# Mutations in a minibinder against small ribosomal subunit protein uS8

Target, small ribosomal subunit protein uS8 from Katanobacteria: MDKIANLISSLKNATMAGKSSVETGLFKQGKEILEVFKSKGLIKGLKVFKDEESGFKGMHIDLVDLNGAVRKLETVRLSKPGRRVYSDFKKLLKVKNGLGVLVVSTSRGMMGGEEARKKKLGGELICKAHFI

Starting binder: GEEEELQEELMDLLGEMPGTVEQMVRAARILQKLGWSKREAYEIVKVFAEEGGDPELVERFKEAFEEQ

A model of the two together, with the target as the first chain:
């Protein structure tokens, strides 16, 4: 089970379907990735909730729209269970992110590749996302 | 080891994206050697290449990689 792959696929699919929001299950790495997405403007908002009847904890994600149309996201999972991709910060200098983000898991937490580069941190490449 | 060398080459190629069709195919082949499926390798390279790439270049990559 790759919860990160499922999360980013759900975001992409929701934007392709024109939905203004999506709800997913809560997990630590998922929240961290979405905070990075929010900081880069790839999602509009993020709120944790608890379903009072079941006790289920989830995340409500507000998607970005432009002139009333939801902006479509492209996403891809890089590292996955059993297969890791790593980079030092110097190679992160070359990676173009445009209006998107490369999410890197570093010794100081998950962050965008631009932030990792500025802090001279390498790490594991988690996922990449950008507007289409 | 060999996997470390492949990962280093992969990062160099991804950092140069979109690059050439040959470089895109090479990056996708490295991903396959590291254990990614053909579809996964294609999708990773496509996503790295399309920001700042010519759509025709990405399409030529698709054709070249799928014809194997």
């Amino acid at each position: 089970m790759d919860k990160i792959a499922n999360l980013i696929s759900s975001l992409k699919n929701a934007t392709m379907a024109g939905k203004s929001s999506v709800e997913t299950g809560l997990f630590k790495q998922g929240k961290e990735i979405l905070e990075v997405f929010k900081s880069k403007g790839l999602i509009k908002g993020l709120k944790v909730f608890k379903d009072e009847e079941s006790g289920f904890k989830g995340m409500h994600i507000d998607l970005v729209d432009l002139n009333g149309a939801v902006r479509k996201l492209e996403t891809v999972r890089l590292s996955k269970p059993g297969r890791r991709v790593y980079s030092d910060f110097k190679k992160l200098l070359k990676v173009k992110n445009g209006l998107g983000v490369l999410v890197v898991s570093t010794s100081r937490g998950m962050m965008g590749g631009e932030e990792a580069r500025k802090k001279k941190l390498g790490g594991e490449l988690i996922c990449k996302a950008h507007f289409i | 080891g060999e996997e470390e060398e492949l990962q280093e080459e992969l990062m160099d190629l991804l950092g140069e994206m979109p690059g050439t069709v040959e470089q895109m195919v090479r990056a996708a082949r490295i991903l396959q050697k590291l254990g990614w499926s053909k579809r996964e390798a294609y999708e990773i390279v496509k996503v790295f290449a399309e920001e700042g790439g010519d759509p025709e270049l990405v399409e030529r990559f698709k054709e070249a990689f799928e014809e194997q």

All structures and binding changes described here were computed predictions, not measurements.

## 1. D12N

For the D12N variant, predicted binding strength shrank. D12, in the binder's first helix, had formed a salt bridge with target K91, whereas the uncharged N12 only grazed that lysine. Binder E8 paired with K91 instead, apparently without making up the loss. The starting design remained the baseline.

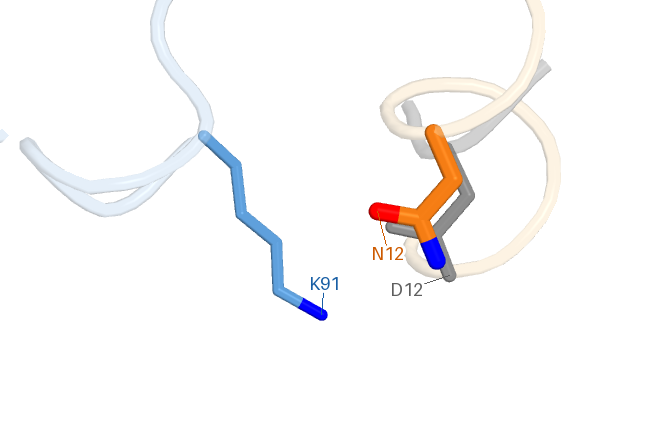
D12N beside target K91, with the old side chain in gray, the new one in orange and the target in blue. Dashes in these pictures mark polar contacts in a single prediction; the text goes by what most predictions agree on, which may be fewer bonds.

## 2. M17T

With M17T, the binder's modelled hold on the target loosened. M17, in a binder loop, had only brushed target K96, and T17 made no lasting contact. So marginal a contact did not readily explain the decline. The mutation was dropped.

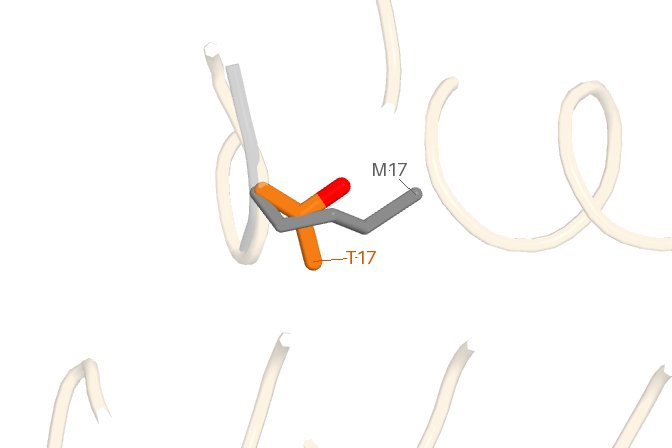
M17T, with no target residue near enough to be drawn.

## 3. G15Q+M17Q+I44V

The model suggested that G15Q+M17Q+I44V left affinity lower than the baseline's. Binder Q15 gained packing against target K91 and L93 and a hydrogen bond to the K91 backbone, while Q17 stayed marginal. In helix 3, the smaller V44 still met target V76 and L78. Binder W36 exchanged its hydrogen bond to the L78 backbone for packing, and binder E40 gained a salt bridge with target R83. No single cause stood out, and the set was discarded.

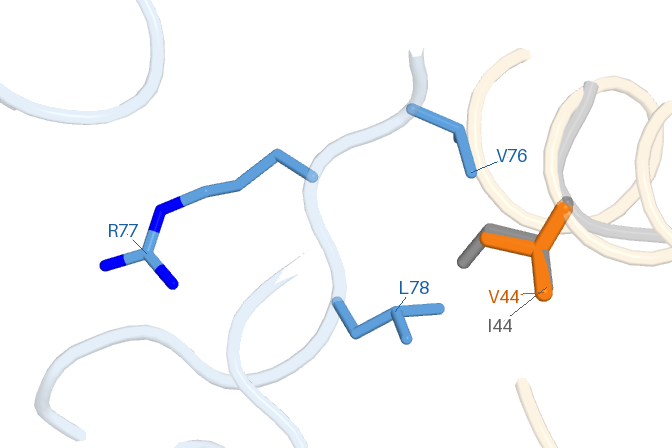
I44V with target V76, R77 and L78.

## 4. E8F+D12W+I44K

Introducing E8F+D12W+I44K gave much looser predicted binding, and the model could not place the binder reliably. The mutations replaced both binder acids near target K91 with bulky aromatics and put a charge where I44 had rested on target V76 and L78. Either change could have been disruptive, and the baseline was retained.

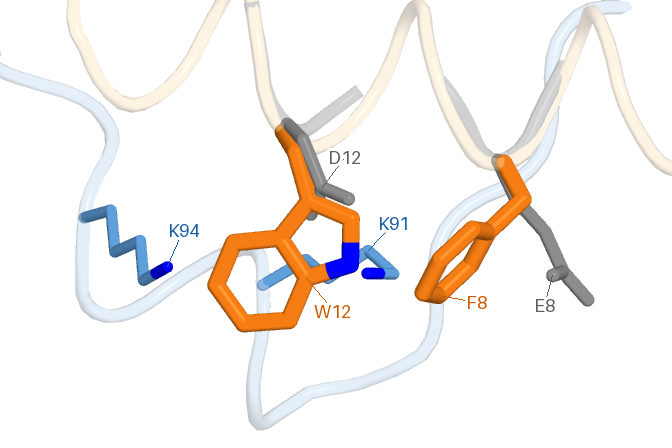
D12W and E8F laid onto the earlier design's pose, with target K91 and K94.

## 5. V47F+E50M

With V47F+E50M, binding was expected to be far poorer. In binder helix 3, F47 kept valine's contacts with target E74, V76 and K128 and added T75 and H130. M50, however, lost the hydrogen bond and packing that E50 had made with H130. Binder I44 also left target L78, and binder K46 lost its salt bridge with E74. Losing the polar partner for H130 or fitting a rigid ring at position 47 may have been responsible. Neither mutation was kept.

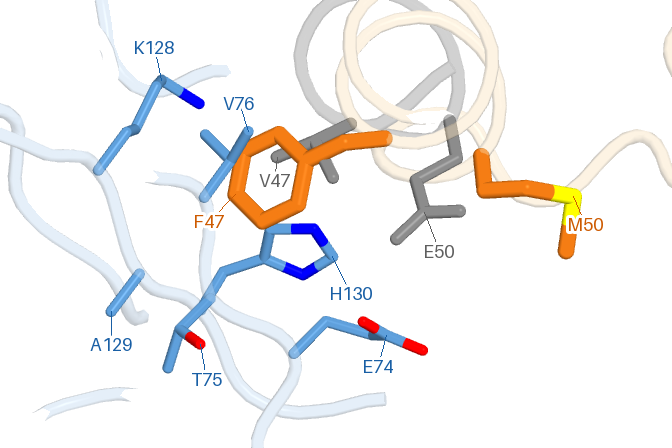
V47F and E50M with target E74, T75, V76, K128, A129 and H130.

## 6. L10M+M11F+E40L

For the L10M+M11F+E40L variant, computed binding strength fell sharply. Binder F11 retained methionine's packing on target S87, K91 and L125 but exchanged V85 for V95. M10 made no stable contact, and L40 could not replace E40's salt bridge with target K80. Binder Q7 lost its hydrogen bonds to the target R84 and Y86 backbones, and D12 lost its salt bridge with K91. The ring may have displaced helix 1, although it was not tested alone. The baseline stood.

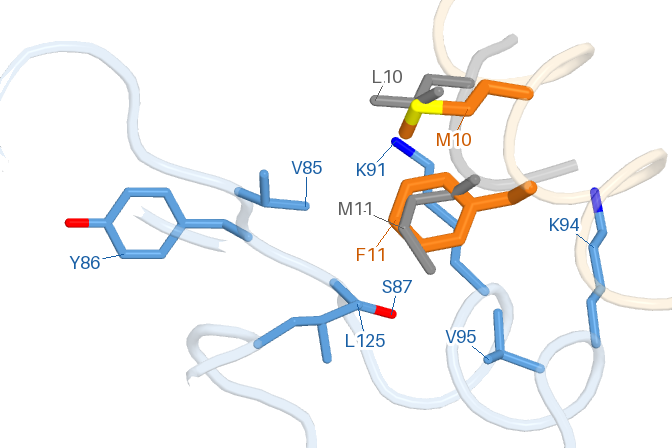
M11F and L10M with target V85, Y86, S87, K91, K94, V95 and L125.

## 7. Q7N+E8S+W36F

With Q7N+E8S+W36F, the predicted hold on the target tightened. The shorter binder N7 preserved the hydrogen bonds to the target R84 and Y86 backbones and added packing on Y86. S8 hydrogen-bonded to target K91, which E8 had scarcely reached. In the loop, binder F36 gave up tryptophan's hydrogen bond to the target L78 backbone but packed against L78 as well as R83 and V85. Binder E40 gained a salt bridge with R83. The smaller side chains may together have fitted more closely, and this variant became the baseline.

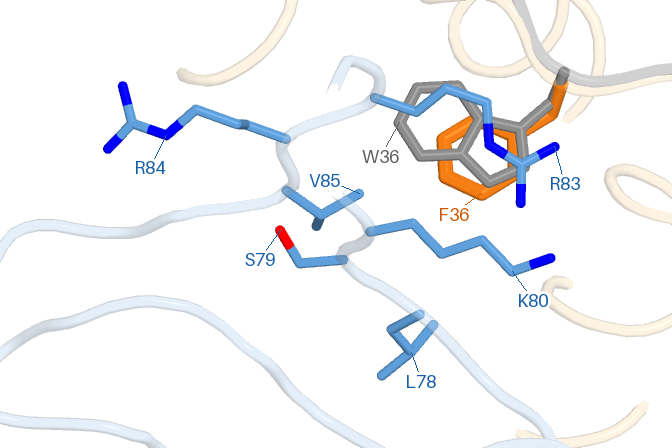
W36F with target L78, S79, K80, R83, R84 and V85.

## 8. N7W+G15I

The model suggested that N7W+G15I left affinity far lower, with no dependable binding pose. Tryptophan removed the small amide that had bonded to the target backbone, while isoleucine added bulk at binder position 15, near target K94 and V95. Crowding along helix 1 was a plausible cause, and both mutations were dropped.

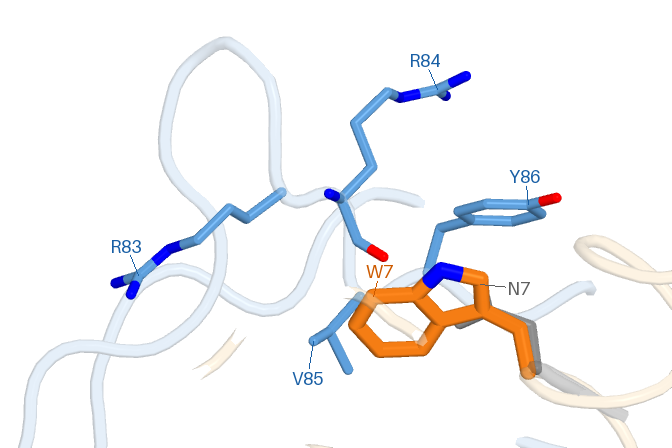
N7W laid onto the earlier design's pose, with target R83, R84, V85 and Y86.

## 9. G35A

Introducing G35A left predicted binding about steady. The binder's loop glycine had lightly touched target R83, and alanine merely skimmed G82 and R83. Elsewhere, binder E51 lost a hydrogen bond to the target G100 backbone. The methyl group seemed tolerated but offered no clear benefit, so the baseline kept G35.

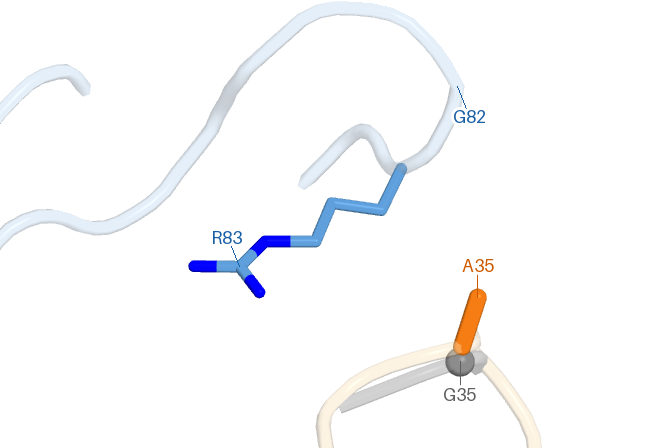
G35A with target G82 and R83.

## 10. N7E

With N7E, binding was expected to be poorer. Binder E7 packed on target V85 and Y86 and kept the hydrogen bond to the Y86 backbone, but lost the one to R84. An amide can both donate and accept hydrogen bonds, whereas a carboxylate only accepts them, which probably made glutamate less suited to this stretch of backbone. N7 was retained.

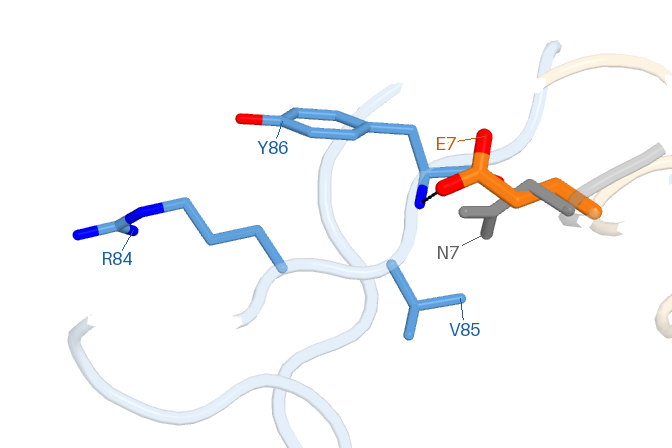
N7E with target R84, V85 and Y86.

## 11. V47M

For the V47M variant, predicted binding strength grew. Binder M47 maintained packing on target E74, V76, K128 and H130 and extended it to T75 and A129. Binder K46 lost its salt bridge with E74, but binder E50 also no longer sat close to that like-charged residue. The long, flexible methionine probably covered this strand surface better than valine. V47M joined the baseline.

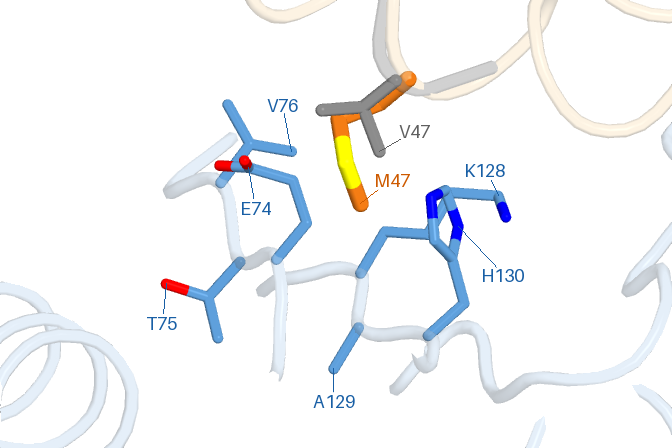
V47M with target E74, T75, V76, K128, A129 and H130.

## 12. E3D+N7H+E50D

With E3D+N7H+E50D, the modelled hold on the target loosened greatly. Binder D3 lost an already faint contact with target R84 and Y86. H7 packed on V85 and Y86 and bonded to the R84 backbone, but no longer to that of Y86. The shorter D50 hardly reached target H130, losing glutamate's hydrogen bond and packing. The changes at positions 7 and 50 were the likelier causes, and the set was discarded.

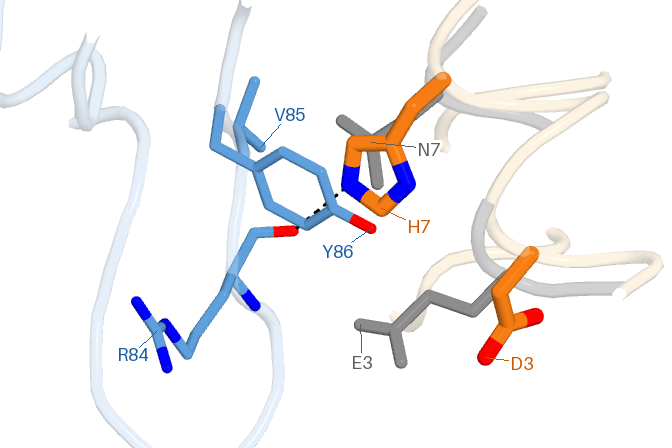
N7H and E3D with target R84, V85 and Y86.

## 13. Q23S

The model suggested that Q23S left affinity roughly where it was. Neither residue at this position in binder helix 2 made a persistent target contact, consistent with the neutral result. The baseline was unchanged.

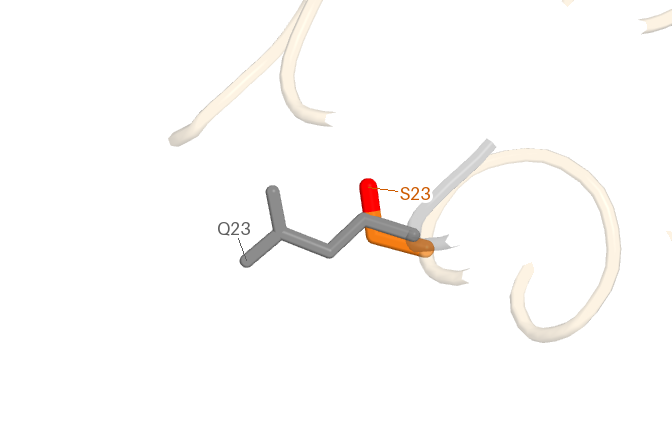
Q23S, with no target residue within drawing range.

## 14. N7V+M11V

Introducing N7V+M11V gave much looser predicted binding. Binder V7, lacking a polar side chain, packed on target V85 without the hydrogen bonds to R84 and Y86. The short V11 still met target S87 and K91 but no longer reached Y86 or L125. Binder D12 also lost a salt bridge with target K94, and binder F48 left target V95. Both valines plausibly weakened the anchoring of helix 1, and neither was kept.

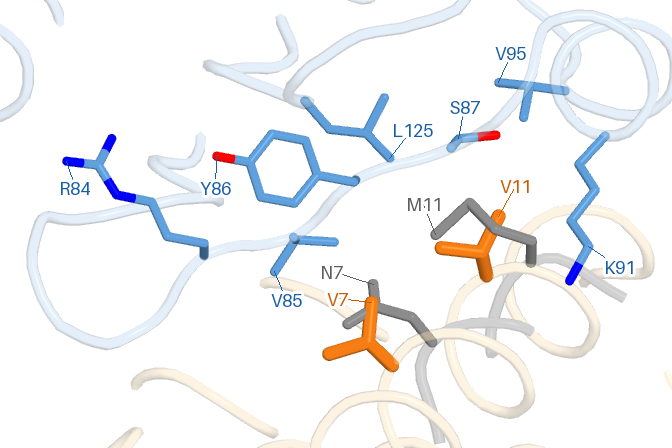
M11V and N7V with target R84, V85, Y86, S87, K91, V95 and L125.

## 15. E4L+L31I+E40Q

With E4L+L31I+E40Q, binding was expected to be far poorer, and no reliable complex emerged. Binder E4 and L31 had only grazed target Y86 and V85, respectively, while E40 had formed a salt bridge with target R83. Removing that charge may have mattered, as may altered packing within the binder around position 31. The baseline was retained.

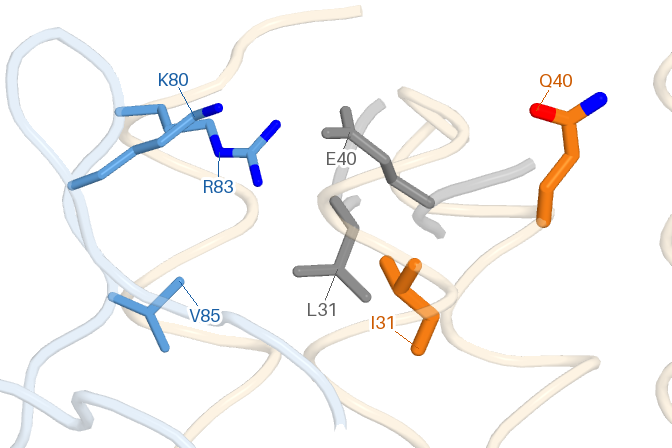
E40Q and L31I laid onto the earlier design's pose, with target K80, R83 and V85.

## 16. E43R+G53D

For the E43R+G53D variant, predicted binding strength increased. Binder E43, in helix 3, had sat close to the like-charged target E74. R43 formed a salt bridge with E74, hydrogen-bonded to the T75 backbone and packed on V76, although it approached the positive target K12. Binder position 53 made no stable contact before or after, while binder E51 gained packing on target N97 and L99. The charge reversal was the likelier source of the gain, but it was not isolated. Both mutations were carried forward.

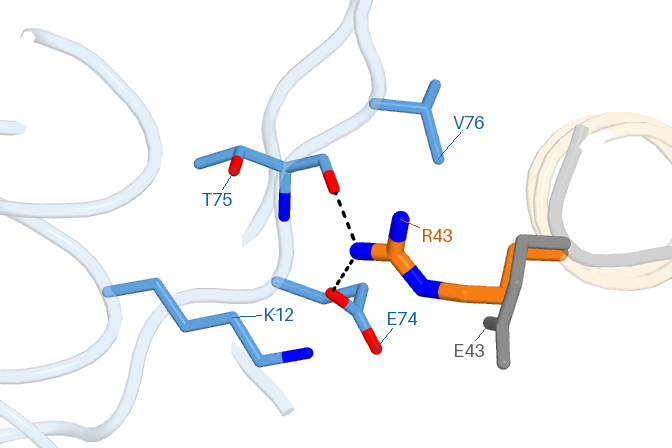
E43R with target K12, E74, T75 and V76.

## Resulting design

The best design overall carried Q7N+E8S+W36F+E43R+V47M+G53D. It was predicted to bind far better than the starting design, with a confidently modelled interface.

Final binder: GEEEELNSELMDLLGEMPGTVEQMVRAARILQKLGFSKREAYRIVKMFAEEGDDPELVERFKEAFEEQ

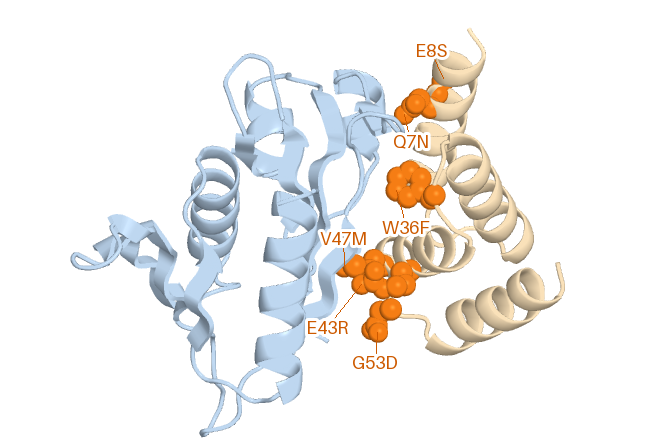
The whole final complex, with the target in pale blue, the binder in pale orange and side chains that differ from the start as orange spheres.

## What the target wants from a binder

Along binder helix 1, the predictions favored an amide at position 7 bonding to the target R84 and Y86 backbones, methionine at 11 reaching target L125, and aspartate at 12 facing target K91. In the loop, phenylalanine at 36 suited target L78, R83 and V85.

Along helix 3, they favored glutamate at 40 for target R83, arginine at 43 for target E74, and glutamate at 50 and 51 for target H130 and K128. Hydrophobic binder residues I44, M47 and F48 covered the surface around target V76, L78 and K128.

The predictions argued against removing the charge at binder position 12 or 40, replacing the amide at 7, shortening the side chain at 11 or 50, adding aromatic bulk to helix 1, and placing a charge at 44. Only D12N, M17T, N7E and V47M changed predicted binding as single mutations, so the other preferences remained inferences from combined mutations and modelled contacts.